The binder covers a surface of a bacterial BrnT family toxin made up of the loop at L38 to R40, strands carrying E42, Y44, Y55, Y69 and E71, a loop at L7 and L8, and the helix that runs through T95, D96 and F99. It is a 92-residue minibinder that meets this surface with helices 1 and 4. Every structure and binding outcome described here comes from a prediction model, and none is measured.

Target sequence: MQKGDNLLNFEWDEEKNQLNLKKHGIDFETAMLVFNDLQRIEIYDVEHSINEDRYNTIGMVHDVLFVVYTERKENIRLISARTATKTERSIYYDTDSYFG

Starting binder: SKELEKIRKIVELGKLRRKIFKILGTKKDAGEPYTEKDIDEIVSLLKKIVKVAGMDESEVEEELENLRKKPQLAIKYSLRVIRKVFKYMEAQ

Here is the predicted structure of the unmutated complex.
């Protein structure tokens, strides 16, 4: 993805990318497309936000995905990605009911 | 270009959205109520989101009012404002 077309800078550990692909069938090049979903749900992970802000996002890339990342200055660092669980999928489609 | 300008707005809106959810999530995770200071900060950030998108603040007046009246539902009303803004951006 060219920086000029998407102004977000993505990074990841390539070994973790390969492990994520083997385990979940999703590579991080696919997972980063979740940031094109304007309706994605961002959930701040207080417990794991120690040295940098960590977020879980639920968003659509052909299917609803659950993507874990940290925000570091100007970069989005991808940590893991998988298909959403039934509960996470229902959060995506009925946010008011779940958080209200 | 207009496409690049729209992308820049979407990136900035995403940063503001993350800031809002950091505040909301921190208090929810601690099991603490949202204080008046928390609501002031959330409303200020939501107004920034509306302004960056170029959307009229009147479109979210009800949600901003309810944030003050029902702070225990801050996540609900914040999400409603955010969804309206990103739907507006999709239409541009």
């Amino acid at each position: 993805m060219q920086k000029g077309d998407n102004l977000l800078n993505f990074e990841w550990d390539e070994e973790k990318n390969q492990l994520n692909l083997k385990k979940h069938g999703i590579d991080f090049e696919t997972a980063m497309l979740v940031f094109n979903d304007l309706q994605r749900i961002e959930i701040y992970d207080v417990e794991h936000s120690i040295n940098e802000d960590r977020y879980n996002t639920i968003g659509m890339v052909h299917d609803v995905l659950f993507v874990v990342y940290t925000e570091r200055k100007e970069n989005i660092r991808l940590i893991s990605a998988r298909t959403a669980t039934k509960t996470e999928r229902s959060i995506y489609y009925d946010t008011d009911s779940y958080f209200g | 270009s207009k496409e690049l300008e729209k992308i820049r707005k979407i990136v900035e809106l995403g940063k503001l959205r993350r800031k809002i959810f950091k505040i909301l999530g921190t208090k929810k995770d601690a099991g603490e109520p949202y204080t008046e200071k928390d609501i002031d900060e959330i409303v200020s950030l939501l107004k920034k989101i509306v302004k960056v998108a170029g959307m009229d603040e009147s479109e979210v007046e009800e949600e901003l009012e309810n944030l003050r009246k029902k702070p225990q539902l801050a996540i609900k009303y914040s999400l409603r404002v955010i969804r309206k803004v990103f739907k507006y951006m999709e239409a541009q």

Each variant is built on the baseline, the best design so far, and compared with it. Changes are always in the binder, and target residues are marked as such.

## Variant 1: R17H/K22Y/E90Y

R17 hydrogen-bonds to the backbone of target L38 and R40 and lies against target R40 and E42. K22 rests on target Y44 and forms a salt bridge with target D53, while E90 touches target L38. By the model, the variant is far less likely to bind. It has no reliable placement on the target. Lost polar contacts may be responsible, but the three changes cannot be separated.

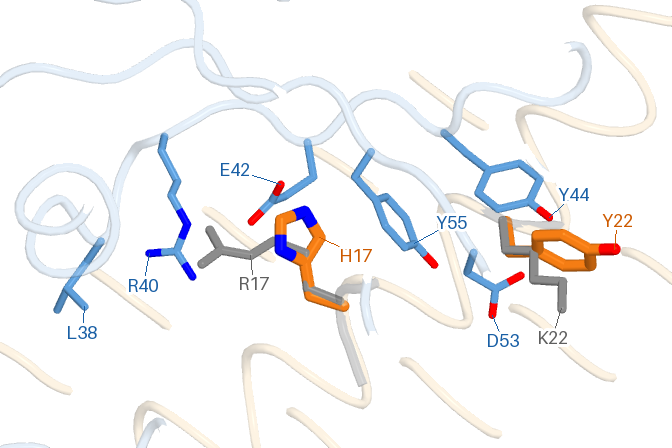
R17H and K22Y are laid onto the baseline pose, with old side chains in gray, new ones in orange and target residues, including L38, R40, Y44 and D53, in blue. Only one of the repeated predictions is pictured each time, with dashes for its possible hydrogen bonds; the text follows the consensus of the predictions, so the two can differ.

## Variant 2: R8K/R17N/L73D

R8 lies against target L7, R17 bonds to the target backbone, and L73, in a loop, grazes target G100. Predicted affinity is about the same, and the baseline stays. N17 only brushes target R40 and E42, and K8 and D73 find no lasting partner. F21 gains contact with target E42 and F86 with target Q39, which may offset losses that include the salt bridge from R80 to target D96.

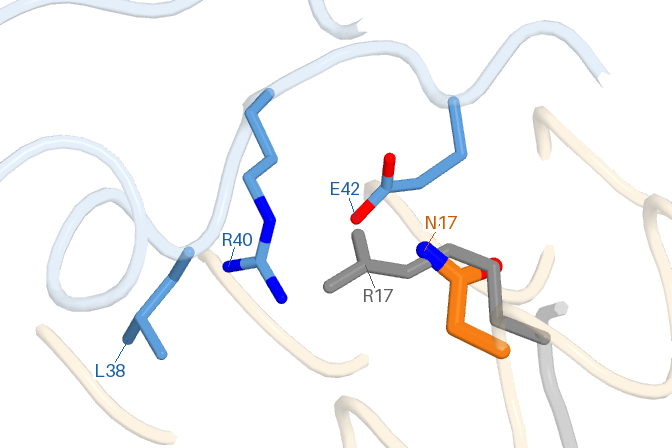
R17N is shown with target L38, R40 and E42.

## Variant 3: R17Q

R17, with its hydrogen bonds to the backbone of target L38 and R40, now changes alone. Predicted affinity is far lower, and the model cannot settle on a complex. Glutamine probably lacks the reach to replace arginine here. Yet the shorter asparagine is tolerated in variant 2, so length cannot be the whole explanation, and the accompanying changes may matter.

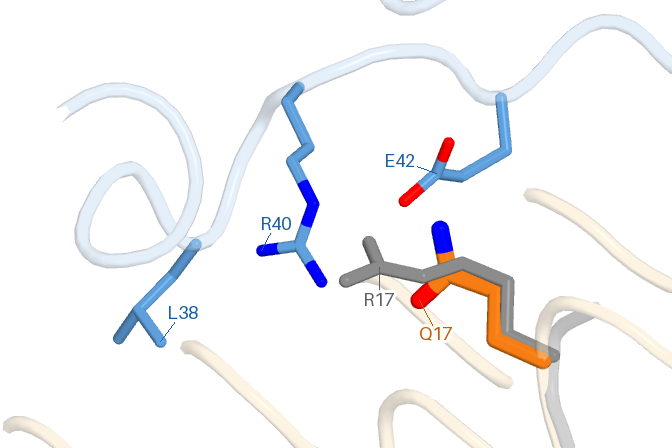
R17Q is shown beside target L38, R40 and E42.

## Variant 4: L73H

L73 makes only glancing contact with target G100. The model finds this variant about as likely to bind as the baseline, which is kept. H73 has no consistent target contact, suggesting that this loop position contributes little.

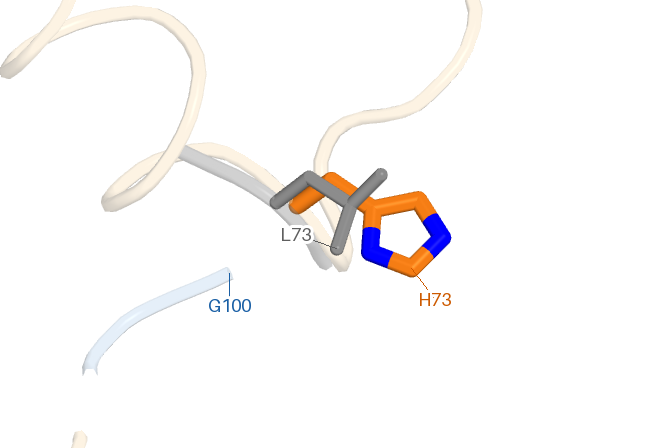
L73H is shown with target G100.

## Variant 5: I7Q

I7, early in helix 1, just reaches target N6 and L7. With glutamine, predicted affinity is far higher, and I7Q enters the baseline. Q7 sits against target L7, and farther along the helix F21 meets target E42. A flexible side chain with a polar tip may suit this edge better than branched isoleucine, though these modest contacts do not fully explain so large a gain.

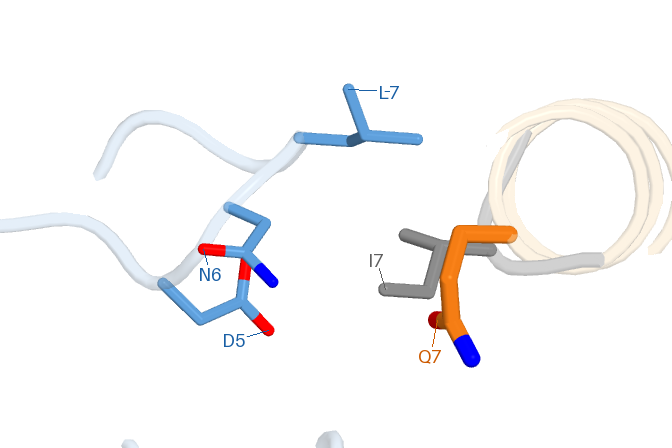
I7Q is shown with target D5, N6 and L7.

## Variant 6: Q7V/R18V/E90M

Q7 touches target L7, and E90 target L38. R18 lies across target Y55, Y69 and E71, with a backbone hydrogen bond to Y55 and a salt bridge to E71. This combination is far less likely to bind, by the model, and yields no dependable pose. Both valines put a short, branched side chain with low helix propensity into helix 1, a possible cost, but no change is isolated.

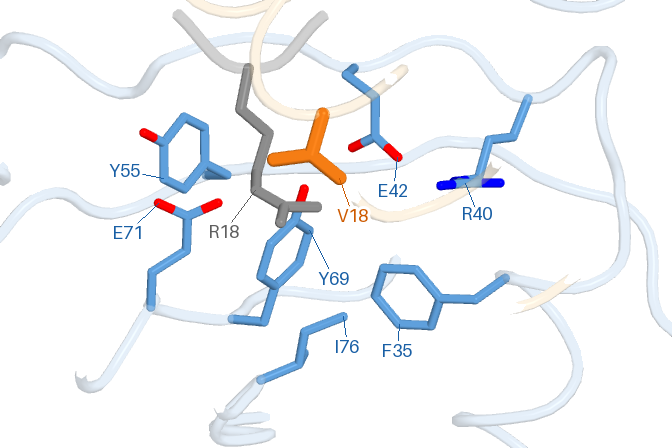
R18V is shown among target residues including R40, Y55, Y69 and E71.

## Variant 7: G25M

G25 in helix 1 has no side chain and scarcely meets target V46. Predicted affinity is lower with methionine, so the baseline keeps glycine. M25 does reach target Y44, and the contacts leave the decline unexplained.

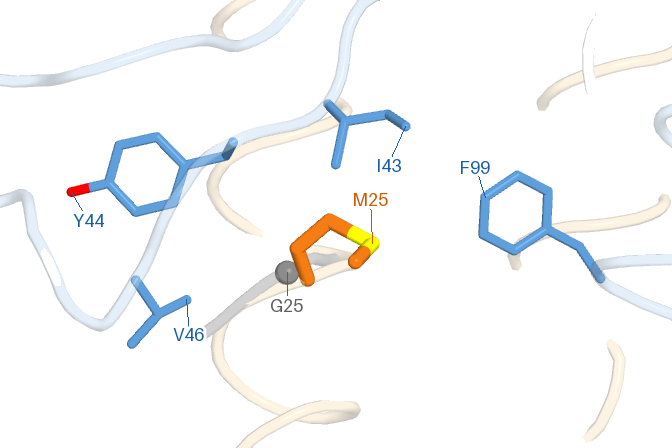
G25M is shown with target I43, Y44, V46 and F99.

## Variant 8: I75F

I75 in helix 4 rests against target F99. The model rates the variant less likely to bind, and it is set aside. F75 touches the same residue and gains no other, so the larger, rigid ring may simply fit less well.

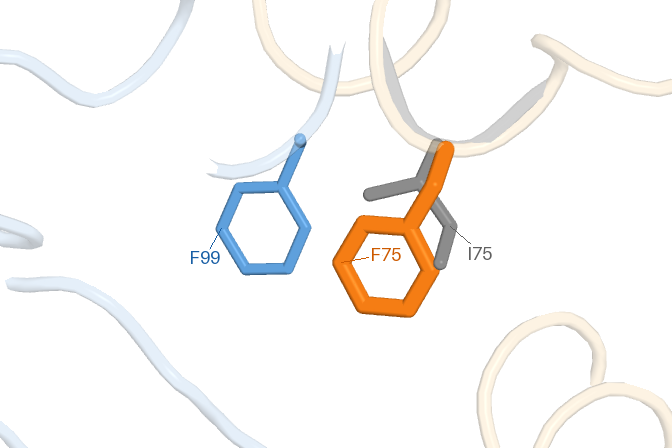
I75F is shown next to target F99.

## Variant 9: K22I

K22 lies along target Y44 and pairs its charge with target D53. This single change leaves predicted affinity far lower, with no credible bound arrangement. Lysine probably does two jobs, offering its carbon chain to the tyrosine and its amine to the aspartate. Isoleucine cannot make the salt bridge.

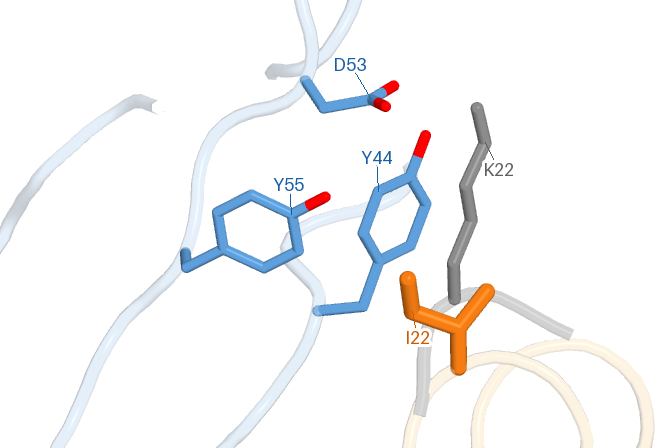
K22I is shown with target Y44, D53 and Y55.

## Variant 10: R17Y/R18Y/R80N

R17 bonds to the backbone of target L38 and R40, while R18 and R80 form salt bridges with target E71 and D96, respectively. Binding is far less likely, by the model, which cannot place the binder with confidence. Removing three arginines and setting two bulky rings side by side could each disrupt the interface.

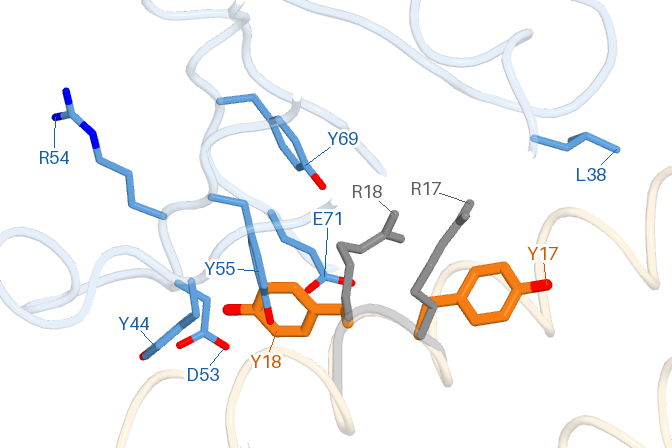
R17Y and R18Y are laid onto the baseline pose near target L38, Y44, Y55, Y69 and E71.

## Variant 11: K76Q

K76 in helix 4 contacts target G100. Predicted affinity comes out lower, and lysine stays. Q76 only skims target D96 and G100, although R83 gains packing against target T95 and a salt bridge to target D96. A long, positive side chain may be better suited to this acidic end of the target.

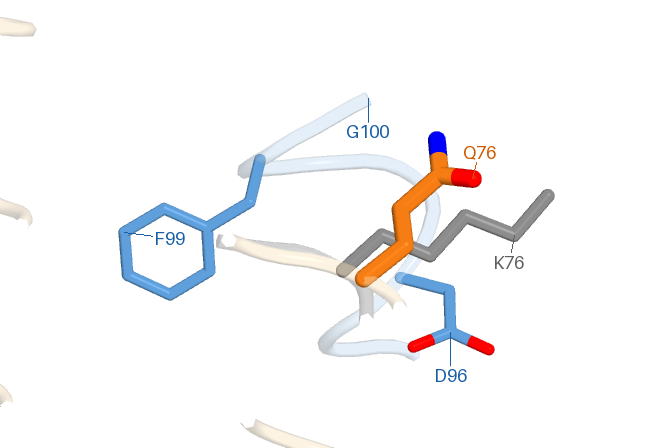
K76Q is shown with target D96, F99 and G100.

## Variant 12: L4Y/V11Y/E90W

L4 touches target L7, V11 sits against target L7 and L8, and E90 meets target L38. With three aromatic replacements, the design is less likely to bind, by the model. Y11 keeps both leucine contacts and adds a hydrogen bond to target E74. However, Y4 merely grazes target K3, W90 has no stable partner, and Q7 loses target L7. These losses plausibly outweigh the new bond.

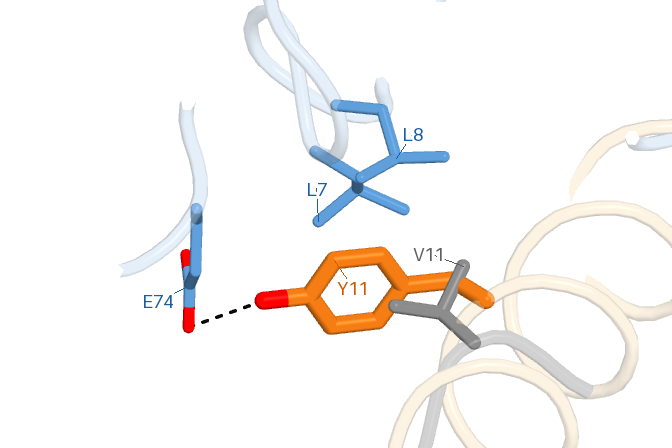
V11Y is shown with target L7, L8 and E74.

## Variant 13: K15R

K15 pairs with target E74 in the starting design, but in the current baseline it only brushes target E71. Predicted affinity is essentially unchanged, and the change is not kept. R15 is just as marginal, as might be expected of a swap that preserves charge. Elsewhere, L4 loses contact with target L7.

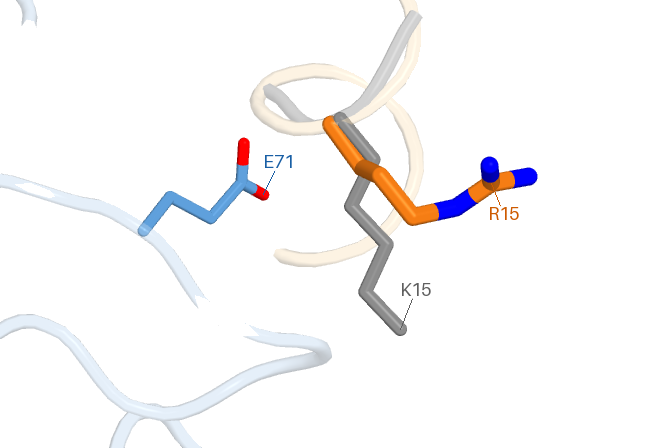
K15R is shown near target E71.

## Variant 14: L79E

L79 in helix 4 lies against target T95 and F99. By the model, binding is about as likely as before, so leucine remains. E79 touches both residues, perhaps because its carbon stem can stand in for leucine. R83 also gains a hydrogen bond to target Q39, while F21 loses target E42.

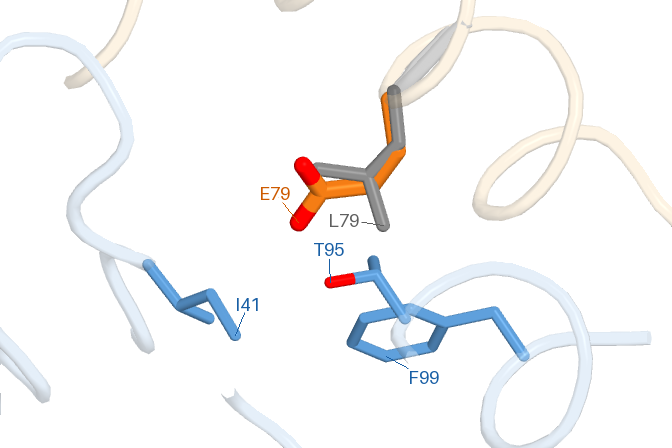
L79E is shown with target I41, T95 and F99.

## Variant 15: F21S

F21 in helix 1 sets its ring against target E42. Serine gives higher predicted affinity, and F21S joins I7Q in the baseline. S21 makes only light contact with target E42, Y44 and Y55. The benefit may therefore come from removing a bulky nonpolar group beside a charged strand residue.

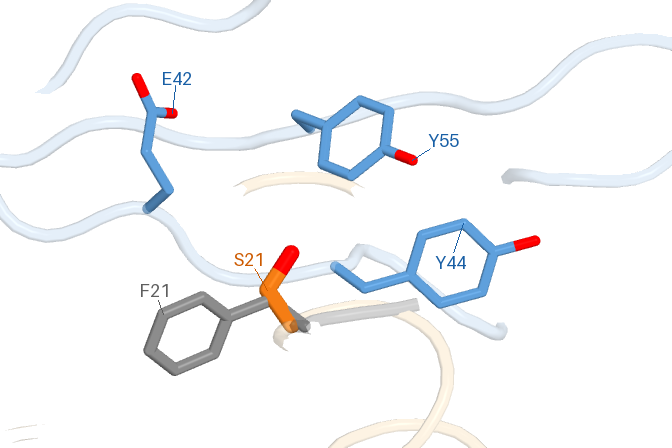
F21S is shown with target E42, Y44 and Y55.

## Variant 16: R80K

R80 in helix 4 forms a salt bridge with target D96. The lysine variant is less likely to bind, by the model, and is dropped. K80 holds no persistent target contact, though S21 settles against target E42. Charge alone seems insufficient for this bridge, which may need the longer reach and broader head of arginine.

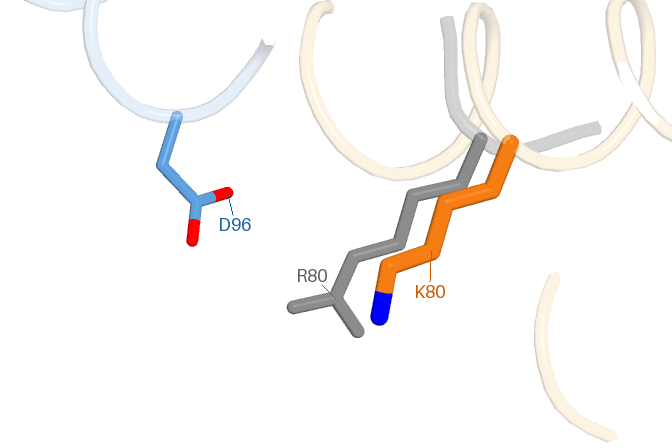
R80K is shown with target D96.

## Variant 17: R83K

R83 in helix 4 hydrogen-bonds to the backbone of target Q39 and Y92 and to the Q39 side chain, and also lies against target I41 and T95. Predicted affinity holds about level, and arginine is retained. K83 keeps only the contact with target T95. R80 packs more closely with target D96, while R17 loses its bond to target L38. The contacts do not explain why these losses cost so little.

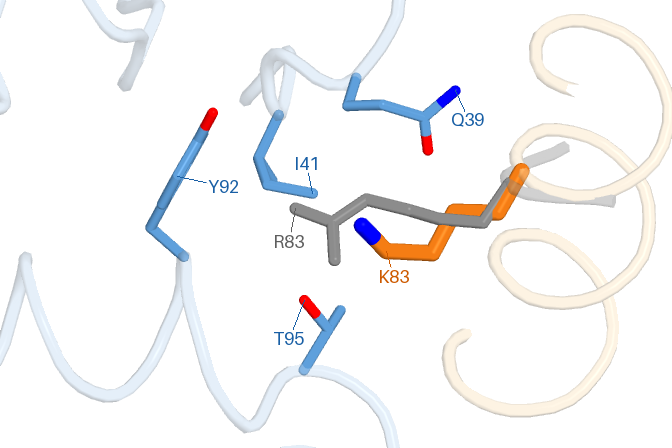
R83K is shown with target Q39, I41, Y92 and T95.

## Variant 18: R18L/G25M/I49M

R18 covers target Y55 and Y69 and pairs with target E71, but sits near the like charge of target R40. G25 hardly reaches target V46, and I49 in helix 2 has no regular target contact. The variant is more likely to bind, by the model, and all three changes enter the baseline.

L18 rests on target E42 and Y55 and keeps the backbone hydrogen bond to Y55. M25 lies over target I43 and Y44, M49 stays out of the interface, and K22 packs less closely with target D53. Relief of charge repulsion and added nonpolar contact may both help, but no change can be credited alone. G25M by itself is unfavorable in variant 7, so it either depends on its new setting, which includes S21, or is carried by the other changes.

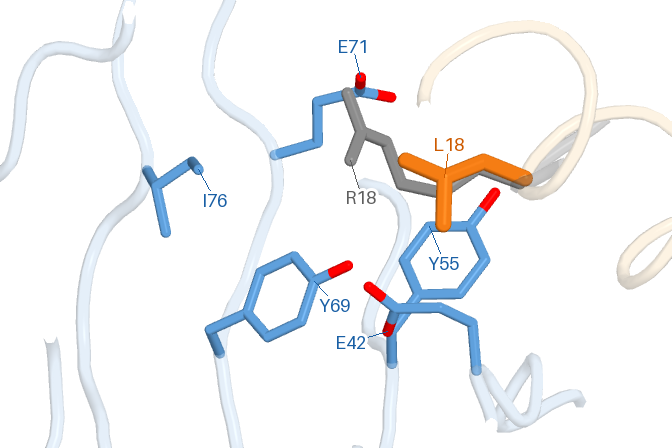
R18L is shown with target E42, Y55, Y69, E71 and I76.

## Variant 19: R17N/L18R/I75M

R17 bonds to the backbone of target L38 and R40, L18 touches target E42 and Y55, and I75 meets target F99. Predicted affinity is far lower, and the baseline stands. N17 retains only target E42, R18 recovers both its salt bridge to target E71 and its closeness to target R40, and M75 still touches target F99. R83 loses its bonds to the backbone of target Q39 and Y92 and bonds to target T95 instead. A looser hold on the target backbone is a plausible cause, though the changes are not separated.

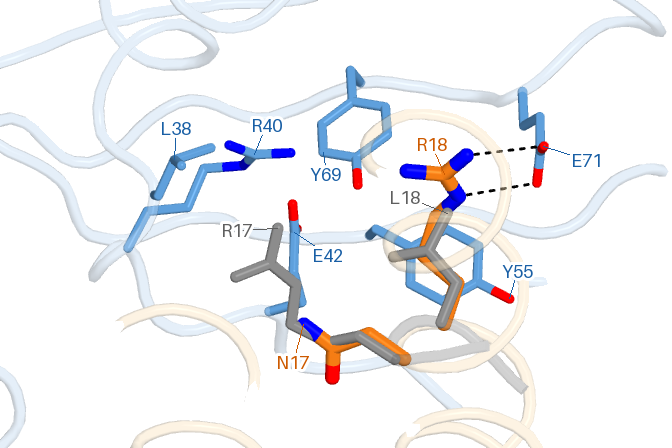
L18R and R17N are shown with target L38, R40, E42, Y55, Y69 and E71.

## The resulting design and what the target favors

The best design overall is variant 18, which carries I7Q/R18L/F21S/G25M/I49M and has far higher predicted affinity than the start.

Final binder: SKELEKQRKIVELGKLRLKISKILMTKKDAGEPYTEKDIDEIVSLLKKMVKVAGMDESEVEEELENLRKKPQLAIKYSLRVIRKVFKYMEAQ

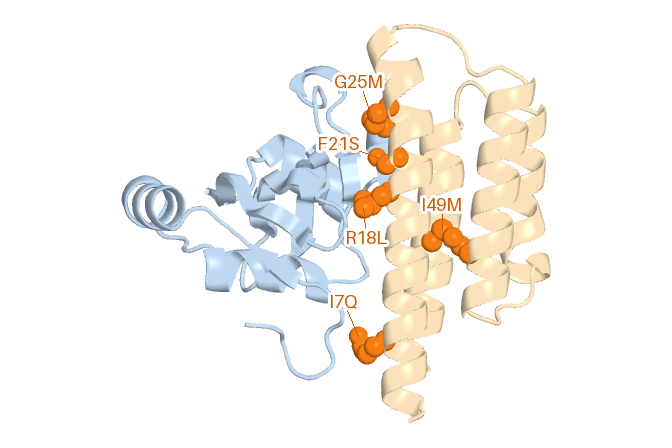
The whole final complex is shown with the target in pale blue, the binder in pale orange and the side chains that differ from the start as orange spheres.

On helix 1, the predictions favor arginine at 17, bonding to the backbone of target L38 and R40, and lysine at 22, spanning target Y44 and D53. The lone changes R17Q and K22I each sharply lower predicted affinity, although one combination tolerates N17. At 21, small and polar serine is preferred to phenylalanine, and in the final model it hydrogen-bonds to the backbone of target E42 and Y44. Glutamine is strongly preferred to isoleucine at 7, even though it is not among the final contacts. Nonpolar L18 and M25 cover the target strands, but are supported only as a set with M49.

On helix 4, the predictions favor isoleucine at 75 against target F99, with lysine at 76 and arginine at 80 near target D96. Positions 79 and 83 are more forgiving, accepting glutamate and lysine, respectively, and the changes tried at 15 and 73 make little difference. Around the edges, R8 and V11 cover the target loop at L7 and L8, while I10, F86 and E90 gather around target L38.

The predictions argue against removing the charge at 22, shortening R80, placing phenylalanine at 21 or 75, or installing aromatics at 4, 11 and 90 together. They favor long basic side chains where these reach target backbone or aspartates, and nonpolar side chains of moderate size over the target's aromatic residues.